# A helical minibinder against an MPN domain protein

The surface covered by this binder was mostly helical, a stretch of leucines and isoleucines bordered by charged side chains, loops and a bit of strand. It belonged to an MPN domain-containing protein from Enterobacterales.

Target sequence: MSCNSLAGHVASREQRIIQMALCLLEKRVRKNARQFKTSEDTKSWLLLELSSLEREVFMVLYLDNQHRLIEKEVIALGGINSTEVHPREILKASLRHNAAAVILAHNHPSGCAEPSQADRHITDKLKGSLSQLDVRVLDHLVVGGAEVMSFAERGWL

The 67-residue starting binder: SNMTLPEMERRLLEMEAEIIRLALDYAKAKQGGTKSSAELRESKDRLEAVMAAYERLLAEAEAARRQ

Folding the sequences together gives this model.
């Protein structure tokens, strides 16, 4: 998949510079994905991808049996809880990509990486839904400001 | 350049890591709001300089591979 960022269609000089770094980092993530599901490279990549966005974006990383990245997809764009993640779309994409596992990610434009109760609820819901397809939710990463919070590191996954 | 192809390839990997580190440093500083406008501009300029040098070496390495 090409290194198209979420802001890439009308890119400032700054966005083009960051896009090159994103492409290099994605290459490292794809090359080293077998090592661990929530590598520091993956967290760094998501920080670069999501930290500057002014809208809340929910993204899913689809992984193969060796936890290598198959593809990333934006599932939802929303600034309010009512623009919600729909499990059906993630289930369909998991089958389409022949995924064995996923990593969930989203940002808080406020700059606070602490997950909301709604974030925990959707994570539990997706874990249940995806388990029916033998697809594991390995982590949920929340990007806020300069920080990345991991559900797995908190023991919630 | 006087570098051999293996030396060029090693240097390219080092520059890739440097670009990633500088980009992360820049993004964190911008989001954290802890640096002045001048410091942020200097950080961005440094990132741009390394990227330009990387692209130049990449082209040189590609040309060397074709021979």
């Amino acid at each position: 998949m090409s290194c198209n960022s979420l802001a890439g269609h009308v890119a400032s000089r700054e966005q083009r510079i960051i896009q090159m770094a994103l492409c290099l980092l994605e290459k490292r993530v794809r090359k080293n994905a077998r090592q661990f599901k929530t590598s520091e490279d993956t967290k760094s990549w998501l920080l670069l991808e999501l930290s500057s966005l002014e809208r809340e974006v929910f993204m899913v990383l689809y992984l193969d049996n060796q936890h290598r990245l198959i593809e990333k997809e934006v599932i939802a764009l929303g600034g309010i809880n009512s623009t919600e993640v729909h499990p059906r779309e993630i289930l369909k994409a998991s089958l389409r990509h022949n995924a064995a596992a996923v990593i969930l990610a989203h940002n808080h434009p406020s700059g606070c990486a602490e997950p909301s109760q709604a974030d925990r609820h959707i994570t539990d819901k997706l874990k249940g839904s995806l388990s029916q397809l033998d697809v594991r939710v390995l982590d949920h990463l929340v990007v806020g400001g300069a920080e990345v919070m991991s559900f797995a590191e908190r023991g919630w996954l | 350049s006087n570098m051999t192809l293996p030396e060029m390839e090693r240097r390219l990997l080092e520059m890739e890591a440097e670009i990633i580190r500088l980009a992360l440093d820049y993004a964190k500083a911008k989001q954290g709001g802890t640096k002045s406008s001048a410091e942020l501009r200097e950080s961005k300029d440094r990132l741009e300089a390394v990227m330009a040098a990387y692209e130049r070496l990449l082209a040189e390495a590609e040309a060397a591979r074709r021979q």

Every structure and outcome here was computed, and no affinity was measured. Each variant was built on the best design so far, the baseline, and compared with it.

## Along the binder's two helices

The starting binder had no reliable placement on the target, so its contacts were unknown. The first variant swapped tyrosine 26 to alanine in helix 1 and glutamate 48 to tyrosine in helix 2. With both in place, the target was predicted to be engaged about as well as by the baseline. Placement stayed uncertain, and neither swap was kept.

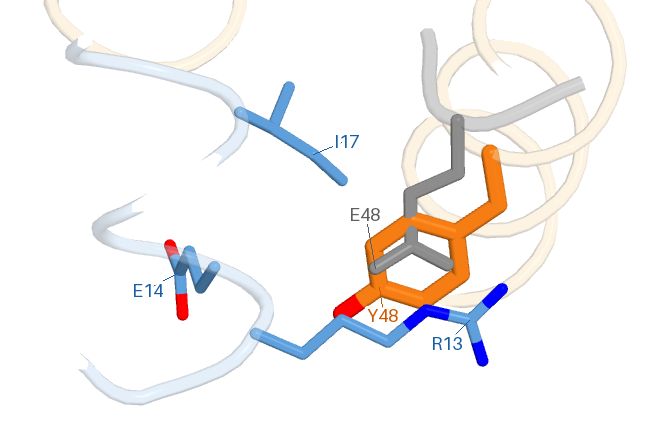
Glutamate 48 to tyrosine, with the old side chain gray, the new one orange, and target Arg13, Glu14 and Ile17 blue. Here and below, any dashes link polar atoms that lie close in one sampled model; the description keeps to bonds found in a majority of the models.

With lysine 28 to arginine, in helix 1, the modelled complex seemed just as tightly bound. The swap preserved the charge, left the position unresolved and was set aside.

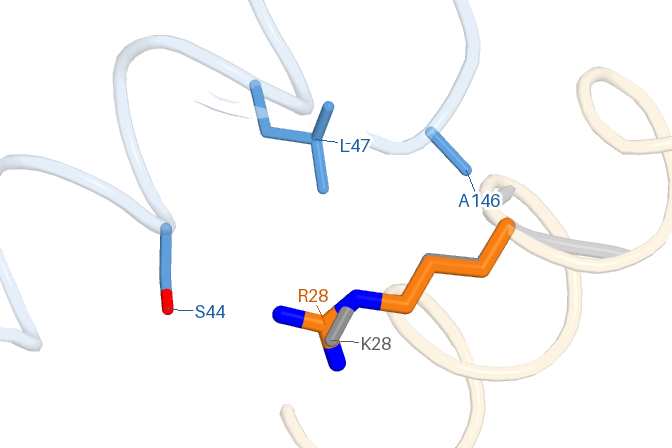
Lysine 28 to arginine, with target Ser44, Leu47 and Ala146.

With lysine 28 to threonine instead, the binder appeared to match the baseline in predicted binding. This short, neutral side chain did not settle the docking either, so lysine stayed.

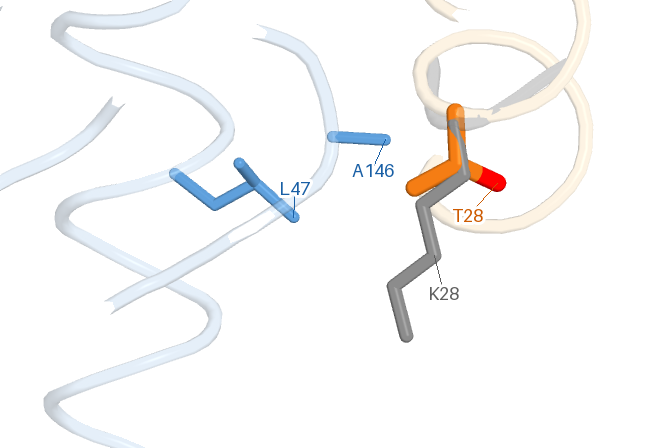
Lysine 28 to threonine, with target Leu47 and Ala146.

The thing to know about isoleucine 19 to lysine, also in helix 1, is that it weakened the predicted interaction. Trading a hydrophobic side chain for a charge may have been costly, but no trustworthy structure showed why. Isoleucine remained.

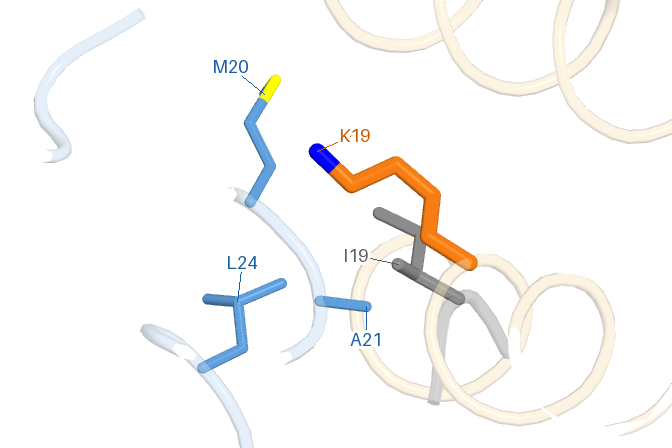
Isoleucine 19 to lysine, with target Met20, Ala21 and Leu24.

Next came isoleucine 20 to valine in helix 1, with glutamate 55 to leucine in helix 2. Our model suggested that the pair did not affect recognition of the target. The binder still lacked a clear position, and the baseline stood.

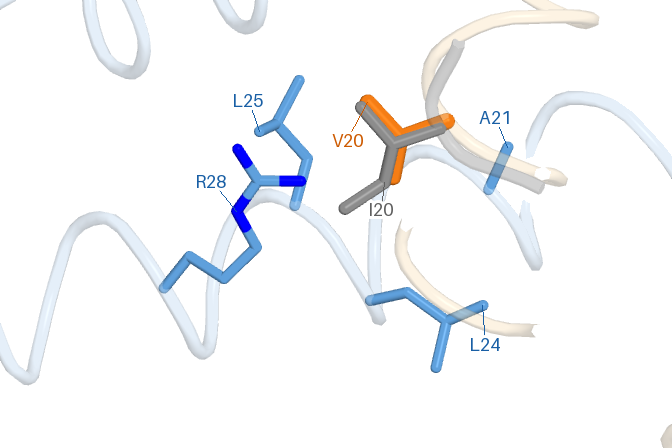
Isoleucine 20 to valine, with target Ala21, Leu24, Leu25 and Arg28.

Leucine 47 to isoleucine moved a side-chain branch point in helix 2. With this swap, computed binding came out far stronger, and the variant became the baseline. The binder now had a credible placement, with its Ile47 against target Ile17. Isoleucine may have fitted that hydrophobic spot better, although one contact hardly explained so large a change.

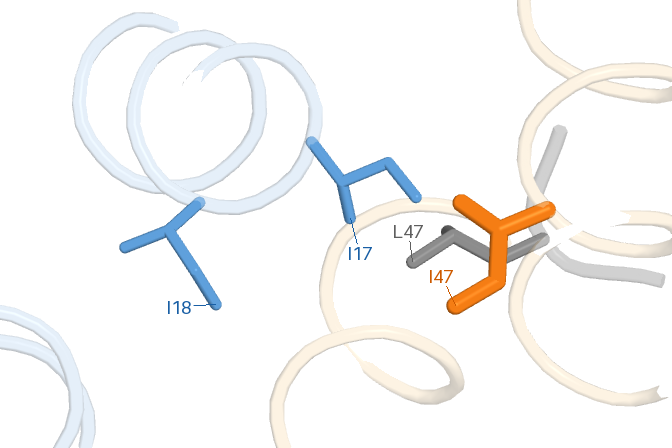
Leucine 47 to isoleucine, with target Ile17 and Ile18.

## The target's leucines and their neighbours

In helix 1, binder Leu24 rested on target Ser44, Leu47 and Leu48, while binder Lys28 lay against target Leu47 and Ala146. With leucine 24 to tyrosine and lysine 28 to methionine in place, predicted engagement was far worse than for the baseline, and both were dropped. Met28 kept lysine's partners, but Tyr24 held only target Leu47. Elsewhere, binder Ile20 reached target Arg28, and binder Glu48 lost its salt bridge to target Arg16. The ring may have been too bulky, though neither swap was tested alone.

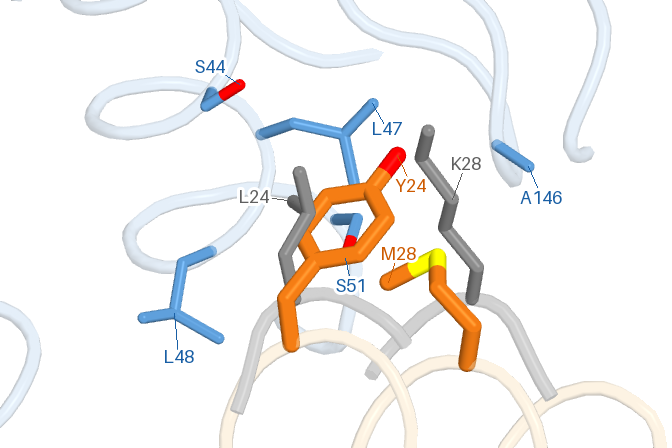
Leucine 24 to tyrosine and lysine 28 to methionine, with target Ser44, Leu47, Leu48 and Ala146.

Lysine 28 to tryptophan changed only the residue lying on target Leu47 and Ala146. With it, the modelled complex seemed far more loosely bound, so lysine stayed. Trp28 touched just Ala146, and binder Gln31 came away from target Ser51. A broad, rigid ring probably could not lie where the slender lysine had. Arginine and threonine had made no difference here, but in a binder with no settled placement.

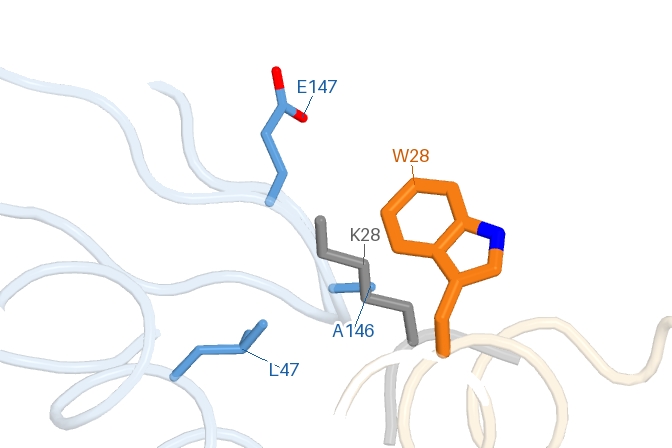
Lysine 28 to tryptophan, with target Leu47, Ala146 and Glu147.

## Charges along the target's N-terminal helix

Binder Glu16, in helix 1, leaned on target Leu24 and formed a salt bridge with target Lys27. One variant combined glutamate 16 to leucine with lysine 28 to methionine, at the contact with target Leu47 and Ala146. In the prediction, this binder appeared to underperform the baseline badly, and it was discarded. It could no longer be placed reliably. Removing the bridging charge was a plausible cause, but methionine could have contributed.

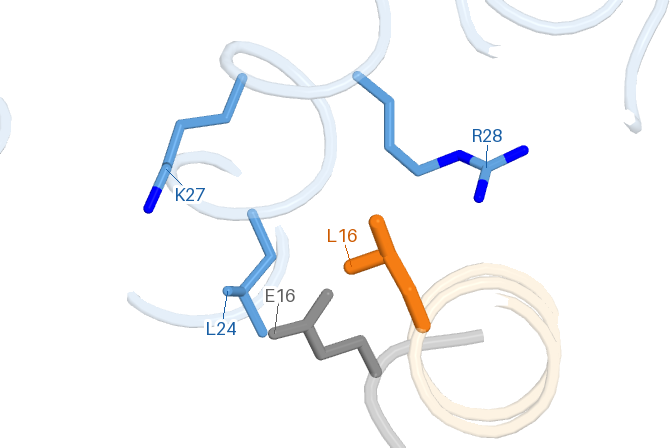
Glutamate 16 to leucine, with target Leu24, Lys27 and Arg28.

Binder Tyr26 pressed against target Glu14 and hydrogen-bonded to it. The point about tyrosine 26 to phenylalanine is that it left the predicted interaction essentially alone. Phe26 still lay on Glu14 without the hydrogen bond, suggesting that the hydroxyl was dispensable. The baseline retained tyrosine.

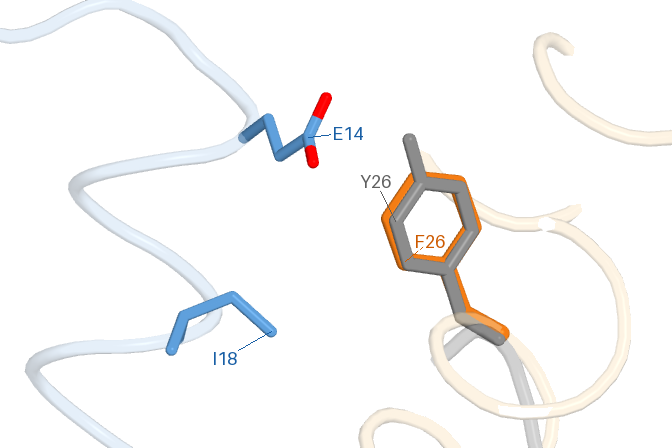
Tyrosine 26 to phenylalanine, with target Glu14 and Ile18.

Glutamate 16 to isoleucine came with aspartate 45 to alanine, in helix 2. The original acids had paired with target Lys27 and Arg13, respectively. Our model suggested that these swaps severely hindered recognition, and neither was kept. The docking again became uncertain. Losing two salt bridges was a likely reason, although their shares could not be separated.

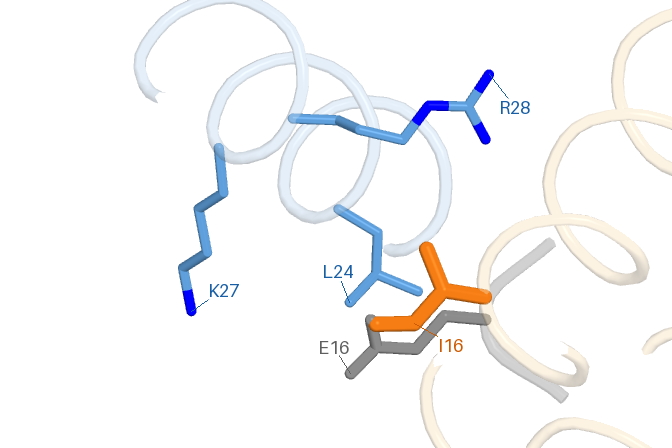
Glutamate 16 to isoleucine, with target Leu24, Lys27 and Arg28.

Tyrosine 26 to lysine replaced the ring on target Glu14 with a flexible, positive chain. Computed binding came out weaker than for the baseline, which stood. Despite the opposite charges, Lys26 settled on target Ile17 instead of Glu14. Binder Ile19 gained contact with target Ile17 and Ala21, and binder Ile20 with Ala21. However, binder Glu16 lost its salt bridge, and binder Lys28 and Lys30 left target Leu47 and Glu14, respectively. The ring may have helped hold helix 1 in position.

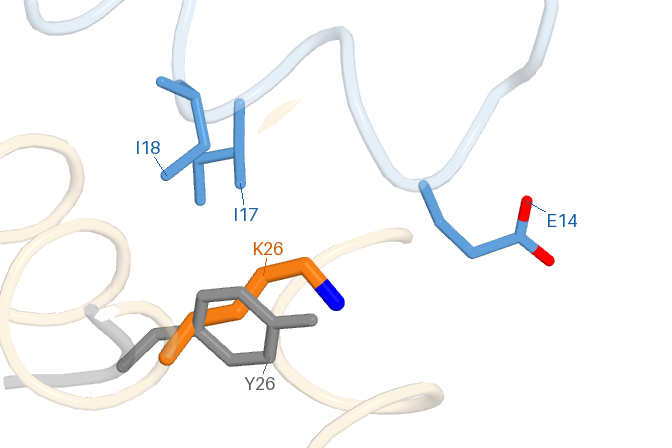
Tyrosine 26 to lysine, with target Glu14, Ile17 and Ile18.

## Where helix 1 meets the target's loops

Binder Ala27 only grazed target Leu47 and Leu48, while binder Gln31 touched target Ser51 and Gly145. With alanine 27 to valine and glutamine 31 to lysine in place, the target was predicted to be better engaged, and this became the baseline. Val27 reached target Ile18. Lys31 kept glutamine's partners, added target Ala146 and hydrogen-bonded to the backbone of Ser51. Fuller hydrophobic packing, lysine's longer reach or both could have helped.

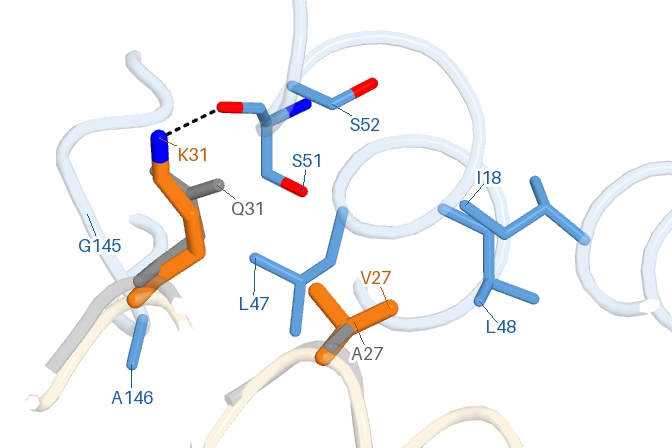
Alanine 27 to valine and glutamine 31 to lysine, with target Ile18, Ser51, Gly145 and Ala146.

With binder Val27 now on target Ile18, and binder Gly32 just brushing target Ala146, the next variant swapped valine 27 to tyrosine and glycine 32 to arginine. The modelled complex seemed more tightly bound, and both swaps were carried forward. Tyr27 spanned target Ile18, Leu48 and Ser51, hydrogen-bonding to Ser51 and the backbone of Ser52. Arg32 lay on target Ala146 and formed a salt bridge with target Glu147. Binder Ile20 also gained target Arg28, while binder Lys31 gave up Ser51. Tyrosine plausibly suited a hydrophobic patch with a polar rim, and arginine the nearby acid, but neither could be credited alone.

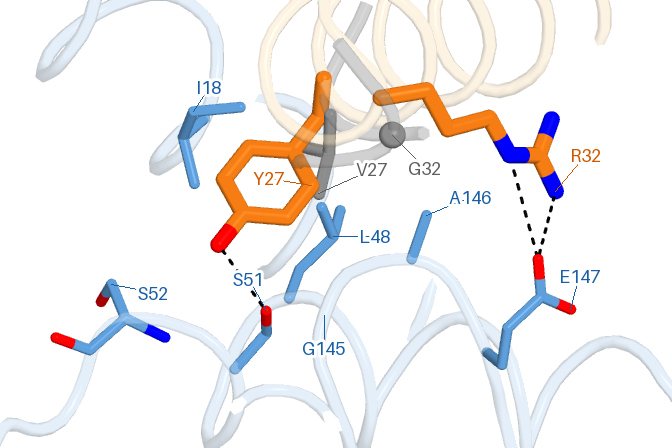
Valine 27 to tyrosine and glycine 32 to arginine, with target Ile18, Leu48, Ser51, Ser52, Ala146 and Glu147.

## Around target Arg13 and Glu14

Binder Arg41, in helix 2, scarcely reached target Arg13. With arginine 41 to alanine in place, the binder appeared to match the baseline's predicted binding. Ala41 made equally little contact, suggesting a peripheral position, and the swap was not kept.

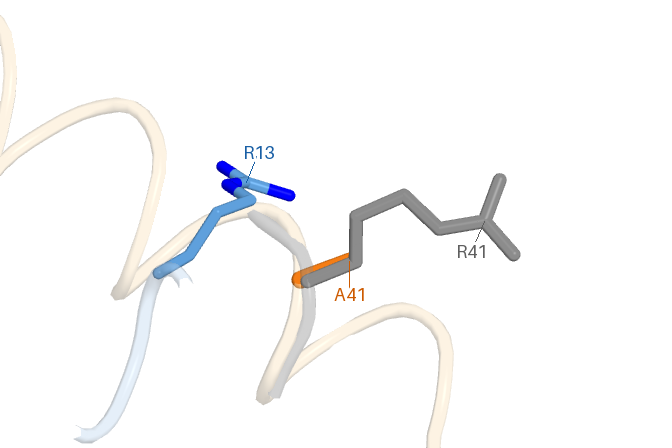
Arginine 41 to alanine, with target Arg13.

Binder Tyr26 still lay on target Glu14, hydrogen bond intact. What tyrosine 26 to leucine did was weaken the predicted interaction, so tyrosine stayed. Like lysine before it, Leu26 touched target Ile17 instead. Binder Lys31 lost target Gly145, while binder Lys44 exchanged a close like-charge approach to target Arg13 for a packing contact. Since phenylalanine had been tolerated, the position seemed to favor an aromatic ring over mere hydrophobicity. Alanine had shown no cost, but only alongside another swap in an unplaced binder.

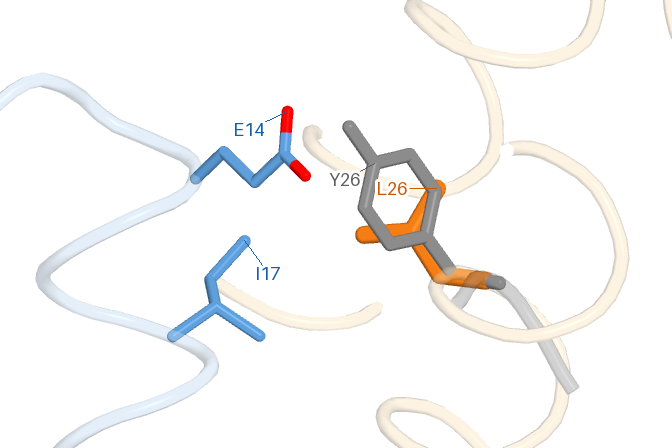
Tyrosine 26 to leucine, with target Glu14 and Ile17.

## The whole interface

The best design carried leucine 47 to isoleucine, alanine 27 to tyrosine, glutamine 31 to lysine and glycine 32 to arginine. It ranked far above the start, with a confidently predicted interface.

Its sequence: SNMTLPEMERRLLEMEAEIIRLALDYYKAKKRGTKSSAELRESKDRIEAVMAAYERLLAEAEAARRQ

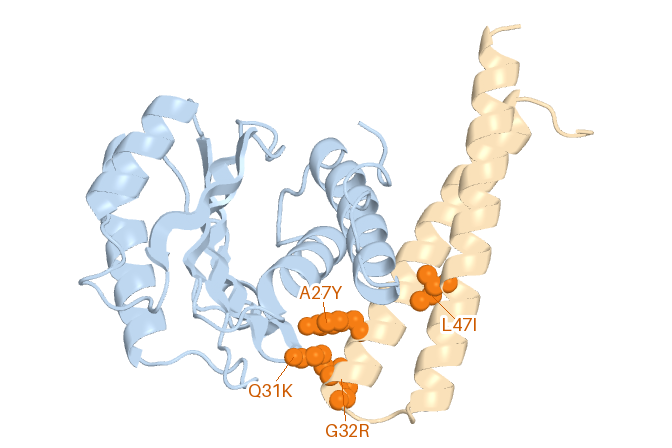
The final complex, with the target pale blue, the binder pale orange and side chains that differ from the start as orange spheres.

The predictions favored a hydrophobic middle. Binder Ile19 and Ile20 covered target Leu24, binder Leu24 met target Leu48, and binder Ile47 and Met51 lay on target Ile17, with isoleucine much preferred to leucine at 47. They also favored an aromatic ring at binder position 26 and a slender lysine at 28. Near the target's loops, binder Tyr27, Lys31 and Arg32 supplied reach and polar groups, though each arrived in a paired swap.

Around the edge, the favored design matched charges: binder Glu16 with target Lys27, binder Lys30 with target Glu14, binder Arg32 with target Glu147, and binder Asp45 and Glu48 with target Arg13, the latter also bridging to target Arg16.

The predictions disfavored lysine at binder position 19, lysine or leucine at 26, and tryptophan at 28. They also went against the paired swaps that put tyrosine at 24 or methionine at 28, or removed the acids at 16 and 45.